# Refining a minibinder against an ECF sigma factor

The target is an RNA polymerase sigma-70 factor of the ECF subfamily, from Bacillaceae. Sigma factors direct bacterial RNA polymerase to promoters.

Target sequence: MVGFFKINGMKYEEIIEKYGTGIKQVAYSYVKDRHIAEDITQETFLRCFTKRKTFKGKSALHTWLYRIAINLSKDHLKTAYRTHVTVDDNLAHTENTQAPSAEQVAMNRFKEGNLTNYILDLPIDYREIIILYYFKEFNTREISEMLELPEGTVKSRLRRSKELLKDEVNEDER

Starting minibinder, 68 residues: MASEKRQEVIRRLLEMAREAARSSGDRADRIIDDTLEFAKALMRYPFDDDDYDNMLEAIDERLRRYRR

Structure prediction before any mutation:
């Protein structure tokens, strides 16, 4: 598609190939909708292309890319909360397939015991920390840059997120 | 549909997380850290049957260590 320009020594196509799956997974962790996560992924790389000259190399390329994706994901959540998504058949399906009902969540936890579902049920401020730290293997400094939070806040949220995860698992065990 | 062995790993990881929830202090933190690392590996790589067997064995080894 766009083969001529490079960022950080990588061609644009190589950047998409290297980071696309991880970006989509992180977007999914916020919006819990495969199609919306794909749209956020595409917009992330579009912004990577259109804003490439604003990347000054002060942070790693992956930090910059994930910051874009995270901000787009959070903007989506704010828009969906305030304005209720305009209805069409595809958007209606997306809204209908977002987070499962409380009853469905309880049944899934009981029957299958999927740890990922417990993580996705955490409040966003803690969910994102576990995803970025354990599943994307970013260190606390990188997460601090991506989320624009003090590193001390990242460390305390990481500790608290593990406590919350244990609490959720313990509640289902009873 | 996920393989029978994949479902067994998923169940064993939840058991491991529940062990962390029944623990406290450094032991609980170590168990939940290990659980999350196994969950990451399961999501990241395509597993064949030998990979599942190896992961189940690794989980069992960790659980034995925690019980010391």
């Amino acid at each position: 598609m766009v083969g001529f320009f490079k960022i950080n020594g990588m061609k644009y196509e190589e950047i998409i190939e290297k980071y696309g799956t991880g970006i989509k997974q992180v977007a999914y962790s916020y919006v819990k909708d495969r199609h919306i996560a794909e749209d956020i992924t595409q917009e992330t790389f579009l912004r990577c292309f259109t804003k490439r000259k604003t990347f000054k190399g002060k942070s790693a390329l992956h930090t910059w890319l994930y910051r874009i994706a995270i901000n787009l994901s959070k903007d989506h959540l704010k828009t969906a909360y305030r304005t209720h998504v305009t209805v069409d058949d595809n958007l209606a399906h997306t809204e209908n397939t977002q987070a499962p009902s409380a009853e469905q969540v309880a049944m899934n936890r009981f029957k299958e015991g999927n740890l990922t579902n417990y993580i996705l049920d955490l409040p966003i401020d803690y969910r994102e920390i576990i995803i970025l730290y354990y599943f994307k293997e970013f260190n606390t400094r990188e997460i601090s840059e991506m989320l624009e939070l003090p590193e001390g806040t990242v460390k305390s949220r990481l500790r608290r997120s593990k406590e919350l995860l244990k609490d959720e698992v313990n509640e289902d065990e009873r | 549909m996920a393989s029978e062995k994949r479902q067994e790993v998923i169940r064993r990881l939840l058991e491991m997380a529940r062990e962390a929830a029944r623990s406290s202090g450094d032991r609980a933190d170590r168990i939940i850290d290990d659980t999350l690392e196994f969950a990451k590996a399961l999501m990241r790589y395509p597993f064949d049957d030998d990979d599942y067997d190896n992961m189940l064995e690794a989980i069992d080894e960790r659980l034995r260590r925690y019980r010391r």

The site on the target is mostly helical. It combines nonpolar and aromatic residues, including L115, Y118, Y134, F135 and V169, with charged ones such as E137, K162, K166 and E173. The binder meets it with its first two helices.

All structures and binding effects here are computational predictions, with no experimental measurements behind them. Each variant is built on and compared with the baseline, the best design so far.

## Variant 1: D33Q/L36I

D33Q/L36I is a predicted regression from the baseline. On binder helix 2, D33 hydrogen-bonds to target Y134 and forms a salt bridge with K162, while binder L36 rests against target I119, Y134 and L165. Glutamine removes the charge and isoleucine branches closer to the backbone. Either could hurt, but the variant cannot be placed reliably, so its contacts are unknown. The starting design remains the baseline.

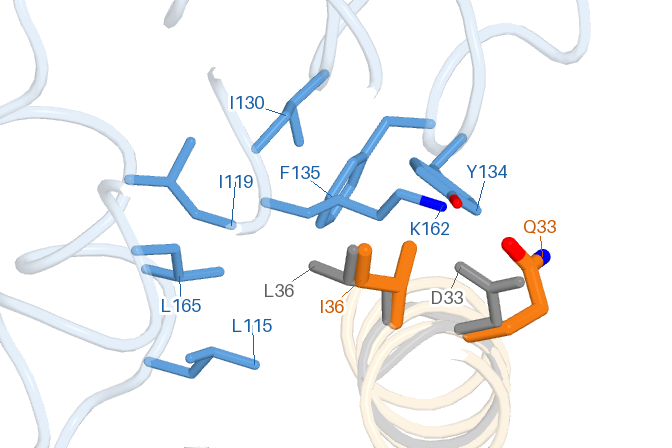
L36I and D33Q overlaid on the earlier pose near target I119, Y134, K162 and L165, with old side chains gray, new ones orange and target residues blue. Dashes in these pictures mark polar contacts in a single prediction; the text counts only contacts that most of the models share.

## Variant 2: L14H/R18Y

With L14H/R18Y, the binder is expected to bind less tightly. On helix 1, L14 contacts target G113 and Y118, and R18 lies against target V169 and E173. No dependable binding geometry emerges for the variant. A more polar residue at 14 or the loss of positive charge near E173 could be responsible. Neither change is kept.

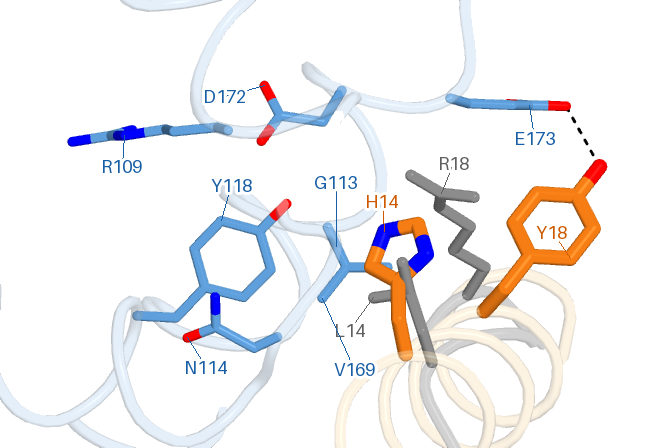
L14H and R18Y beside target G113, Y118, V169 and E173.

## Variant 3: R18Y/D33F

Versus the baseline, R18Y/D33F is predicted to bind far worse. Aromatic rings replace two charged binder residues that face opposite charges, target E173 and K162. Phenylalanine also cannot supply the aspartate's hydrogen bond to target Y134. Lost polar pairing is a plausible cause, though the variant's placement is uncertain. Both changes are dropped.

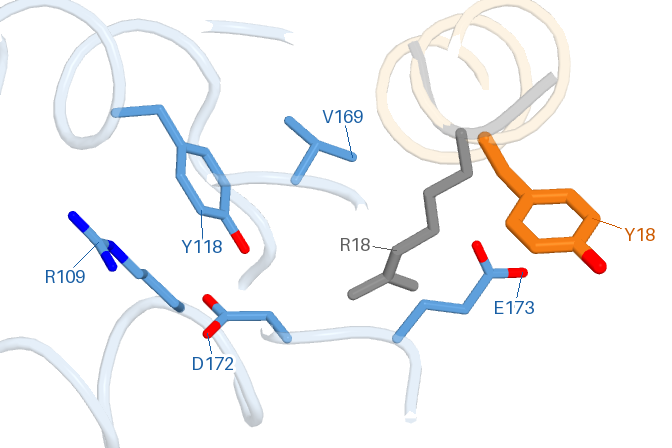
R18Y overlaid on the earlier pose, near target V169, D172 and E173.

## Variant 4: I10S/K40R

With I10S/K40R, modelled binding rises. On helix 2, R40 keeps the lysine's contact with target F135 and salt bridge with E137, and adds a hydrogen bond to the Y134 backbone. Arginine's broad, donor-rich tip suits this double role.

On helix 1, S10 only grazes target G113 and N114, where isoleucine packed against N114. Binder R18 also gains a hydrogen bond to the target V169 backbone. The new bonds may explain the gain, but neither change is tested alone. Both enter the baseline.

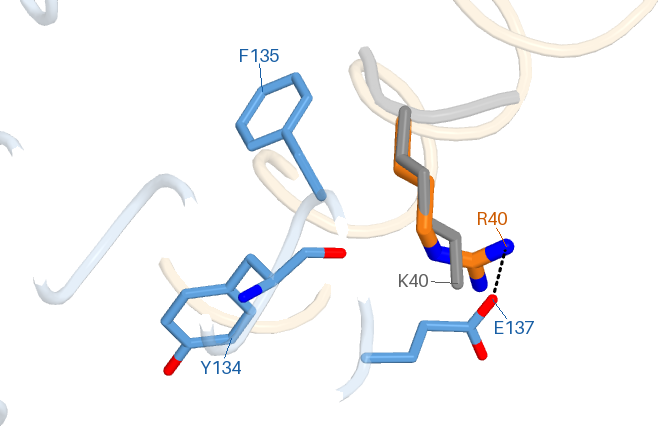
K40R with target Y134, F135 and E137.

## Variant 5: A39S/M43I

Here A39S/M43I keeps predicted binding about steady. Both helix 2 positions retain contact with target F135. I43 also reaches target R109 and F110, and its backbone hydrogen-bonds to R109. However, binder R6 now sits near that same arginine, and repulsion may offset the added contacts. The baseline stays.

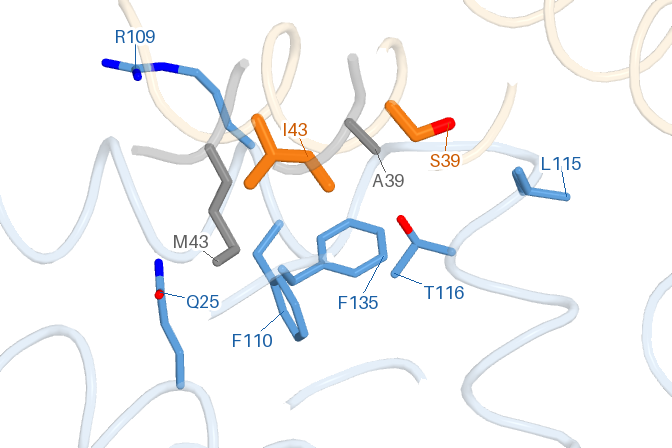
M43I and A39S near target R109, F110 and F135.

## Variant 6: R6W/A17W

The binder carrying R6W/A17W is predicted to underperform the baseline by a wide margin. On helix 1, R6 has no consistent target partner, whereas A17 sits directly against target V169. Tryptophan may be too large for the alanine's space, although without a trustworthy pose this remains an inference. Neither change carries forward.

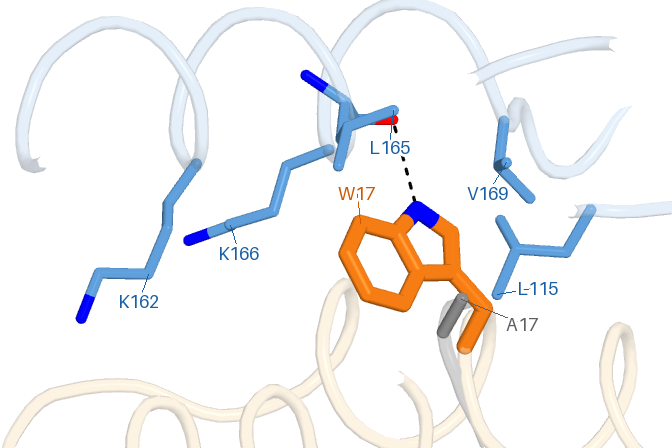
A17W among target L115, L165, K166 and V169.

## Variant 7: R18D/A39F

R18D/A39F is a large computed regression, and the binder's position becomes uncertain. Aspartate cannot donate the arginine's hydrogen bond to the target V169 backbone, and it would bring negative charge toward E173. Phenylalanine may also crowd target F135, which binder A39 already touches. The pair is discarded.

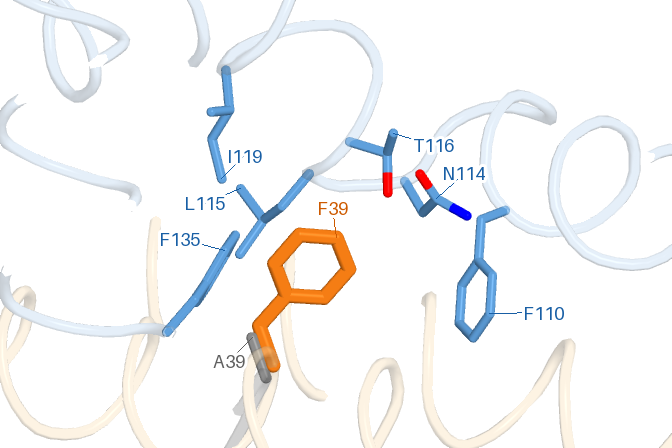
A39F near target L115, T116, I119 and F135.

## Variant 8: A17G/R40K

With A17G/R40K, the binder is expected to bind less tightly. G17 nearly loses contact with target V169, and glycine tends to destabilize helices. K40 keeps the salt bridge to target E137 but lacks the bond to the Y134 backbone. Binder R18 loses its bond to V169 too, although T35 gains contact with target L115. The losses plausibly outweigh that gain, and the baseline keeps A17 and R40.

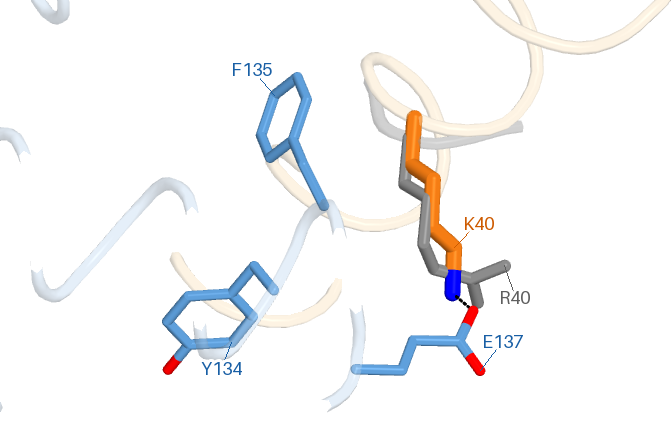
R40K beside target Y134, F135 and E137.

## Variant 9: A39I/R44H

Versus the baseline, A39I/R44H is predicted to bind worse. I39 reaches target L115 as well as F135, and binder A17 and L36 gain packing. Farther along helix 2, H44 trades the arginine's salt bridge with target E137 for a hydrogen bond to the F135 backbone. Binder R40 also loses its bond to target Y134. These polar losses may cost more than the packing returns. Neither change is kept.

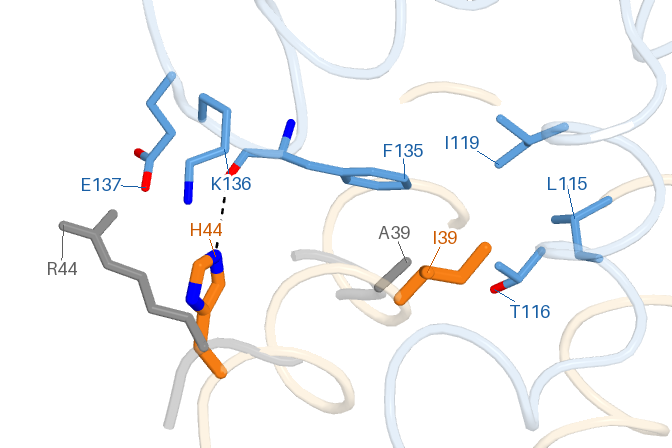
A39I and R44H with target L115, F135 and E137.

## Variant 10: R22L/A39V

Under R22L/A39V, modelled binding drops. V39 adds contact with target L115 while still touching F135. On helix 1, L22 gives up the arginine's salt bridge with target E173 and finds no lasting partner. That loss could explain the drop, as could valine's weak preference for helices. The baseline stands.

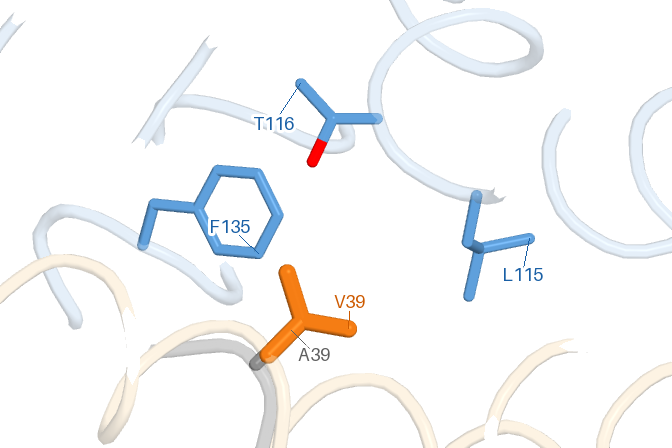
A39V near target L115, T116 and F135.

## Variant 11: R18H/D33Y

Here R18H/D33Y sharply lowers predicted binding, leaving no reliable bound arrangement. Histidine is shorter than arginine and mostly neutral, so it is probably a poor substitute beside target V169 and E173. Tyrosine cannot form the aspartate's salt bridge with target K162. As in variant 3, the two effects cannot be separated. Binder R18 and D33 stay.

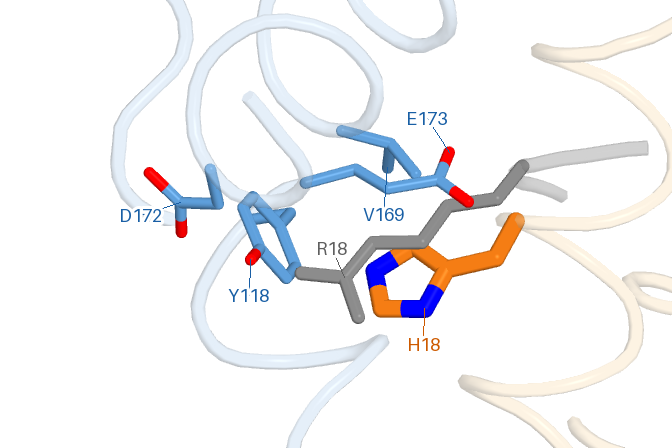
R18H beside target Y118, V169, D172 and E173.

## Variant 12: M1H/A28S

The binder carrying M1H/A28S is predicted to outperform the baseline. On helix 2, A28 only brushes target K166, whereas S28 hydrogen-bonds to it. Serine offers a hydroxyl with little extra bulk. Position 1, in a terminal loop, has no stable target contact before or after, making serine the likelier contributor, though it is not tested alone. Both changes carry forward.

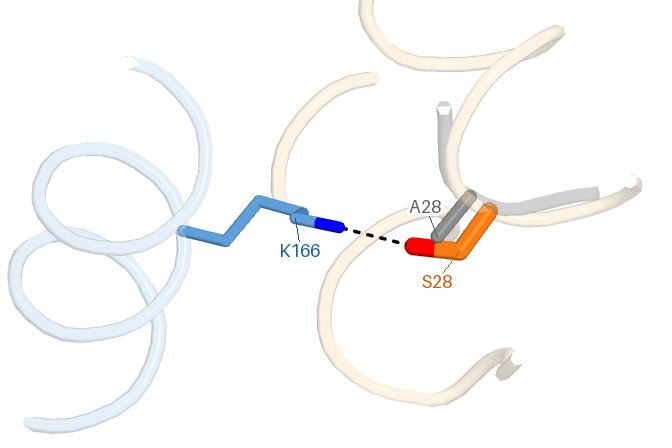
A28S next to target K166.

## Variant 13: T35A/A39L

T35A/A39L is a predicted improvement and becomes the baseline. Binder position 35 touches target L115 only lightly in either form, while L39 spans target L115 and F135. Elsewhere, binder L14 and A17 gain contact with target G113 and L115 respectively, and R44 hydrogen-bonds to the target F135 backbone.

Isoleucine and valine at 39 reach the same two residues, so those contacts alone do not explain the gain. Leucine may suit the helix better, but each comes with a different second change.

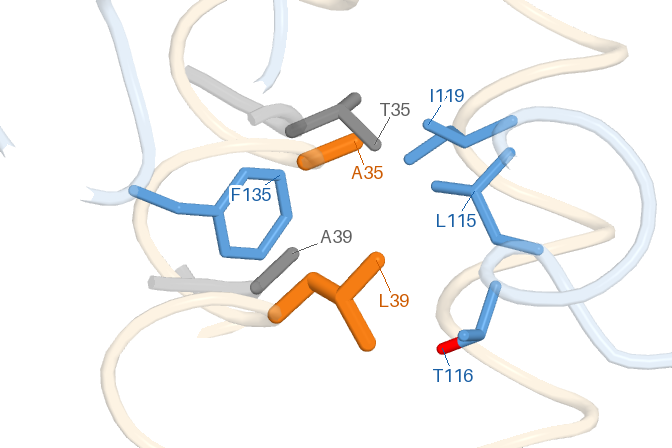
A39L and T35A facing target L115, I119 and F135.

## Variant 14: M43E/E61A

With M43E/E61A, the binder is expected to bind about as tightly. In this baseline M43 merely skims target T116 and F135, and E43 skims only T116. Position 61, on binder helix 3, has no persistent target contact either way. Little changes at the interface, and the baseline is retained.

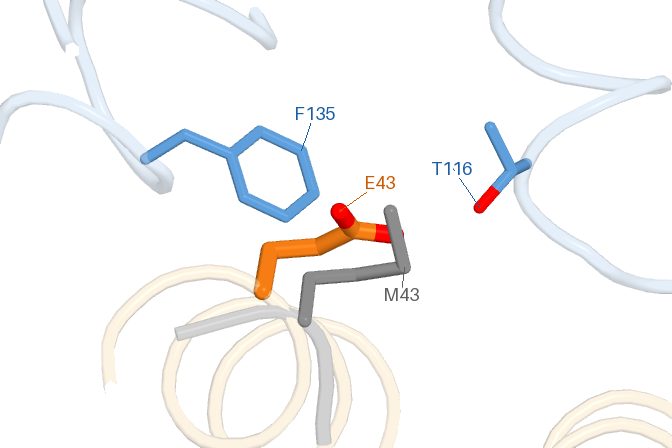
M43E near target T116 and F135.

## Variant 15: S3T/I59L

Versus the baseline, S3T/I59L is predicted to bind about equally well. These are conservative changes on helices 1 and 3, where neither old nor new residues engage the target. Binder L14 loses contact with target G113 at no evident cost. The changes are not adopted.

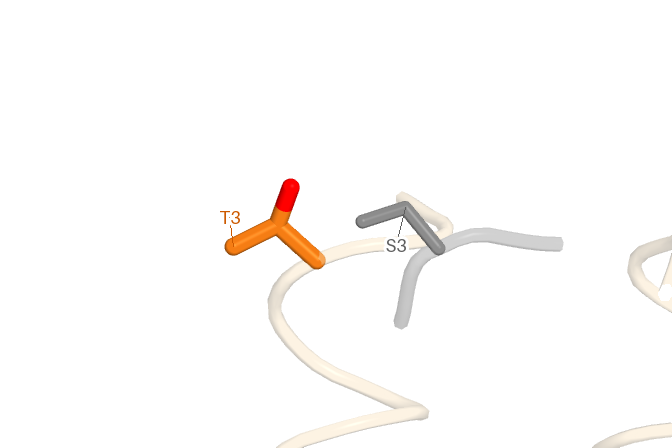
S3T, with no target residue close enough to draw.

## Variant 16: L42F/M43E

With L42F/M43E, modelled binding holds roughly steady. Position 42 on helix 2 makes no lasting target contact as either residue. E43 now hydrogen-bonds to target T116, but such a bond may gain little because it replaces bonds to water. The baseline is unchanged.

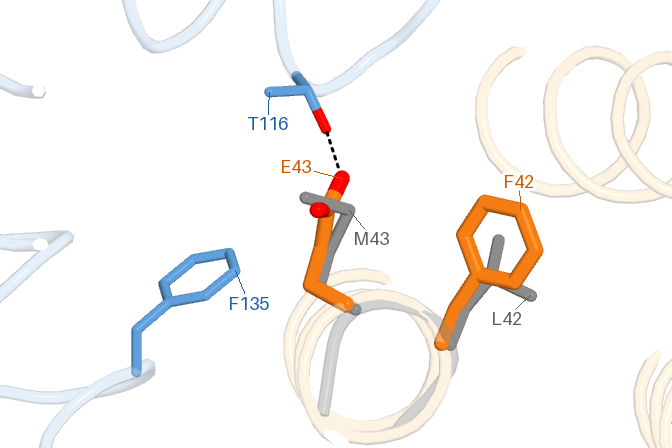
M43E and L42F with target T116 and F135.

## Variant 17: A20L/I32L

Here A20L/I32L greatly lowers predicted binding. On helix 1, L20 still meets target K166. On helix 2, L32 keeps target K162 but exchanges K166 for L165. Binder M43 regains target F135, yet L14 and A17 lose packing against target V169 and L115 respectively, and R18 loses its hydrogen bond. This suggests that the altered side chains displace helix 1. Both changes are dropped.

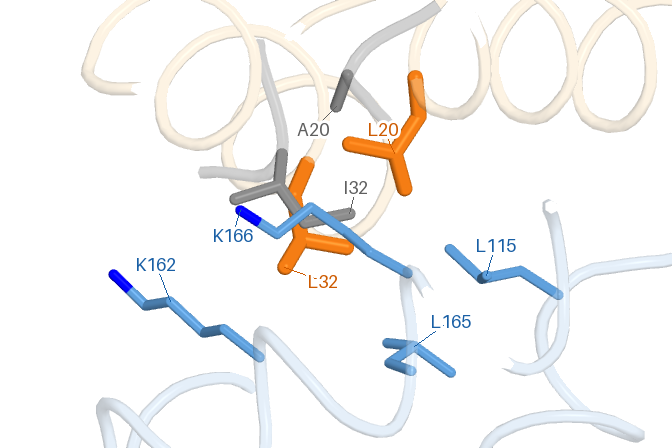
I32L and A20L among target L115, K162, L165 and K166.

## Variant 18: A35G/R44N

The binder carrying A35G/R44N roughly matches the baseline in predicted binding. G35 loses a faint contact with target L115. N44 gives up the salt bridge with target E137 but preserves the hydrogen bond to the F135 backbone, while binder R40 gains packing against target Y134. The charge at 44 therefore seems dispensable here, which cautions against blaming variant 9 on that salt bridge alone. The baseline stays.

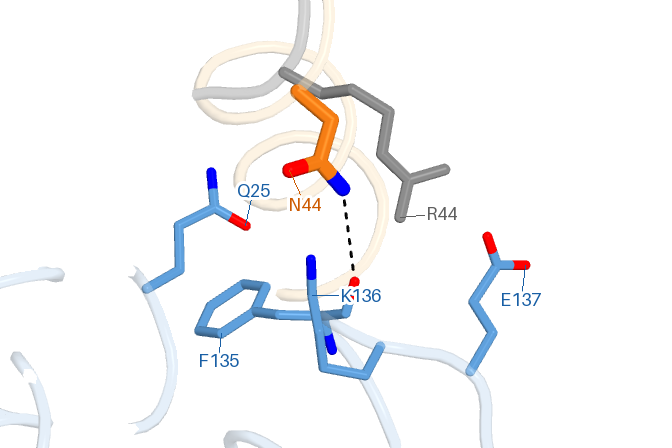
R44N beside target F135, K136 and E137.

## The final design and what the target favors

The best design is variant 13, which carries M1H/I10S/A28S/T35A/A39L/K40R and is predicted to bind far better than the start, with a confidently modelled interface.

Final sequence: HASEKRQEVSRRLLEMAREAARSSGDRSDRIIDDALEFLRALMRYPFDDDDYDNMLEAIDERLRRYRR

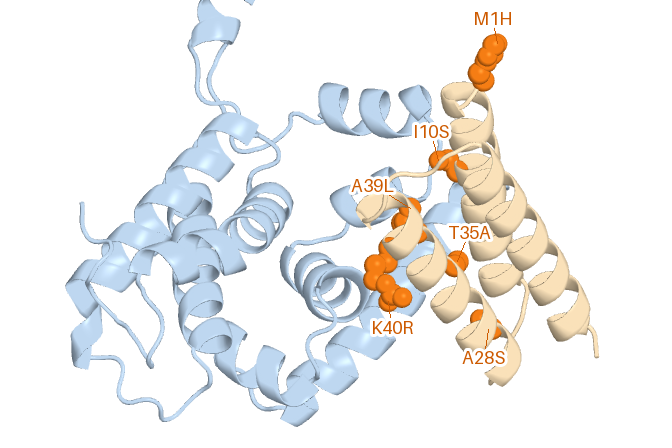
The final complex, with the target pale blue, the binder pale orange and side chains that differ from the start as orange spheres.

The predictions favor a closely fitted nonpolar face across two binder helices. L14 and A17 cover target Y118, L115 and V169, I32 lies along target K162 and K166, L36 meets target Y134, and L39 spans target L115 and F135. Small alanines are favored at binder positions 17 and 20.

Around that face, they favor matched polar partners. Binder R18 and R40 each combine a salt bridge, to target E173 and E137 respectively, with a hydrogen bond to the target backbone. Binder D33 pairs with target K162 and Y134, S28 bonds to target K166, and a donor at 44 reaches the target F135 backbone. Binder positions 3, 42, 43, 59 and 61 appear tolerant of the changes tried.

Because every change is tested in a pair, the warnings are inferences. The predictions argue against removing the charges at binder positions 18 and 33, adding bulk at 17 or 20, and placing glycine at 17 or phenylalanine at 39. They also suggest caution with a polar residue at 14, a nonpolar one at 22, and even swaps between leucine and isoleucine at 32 and 36.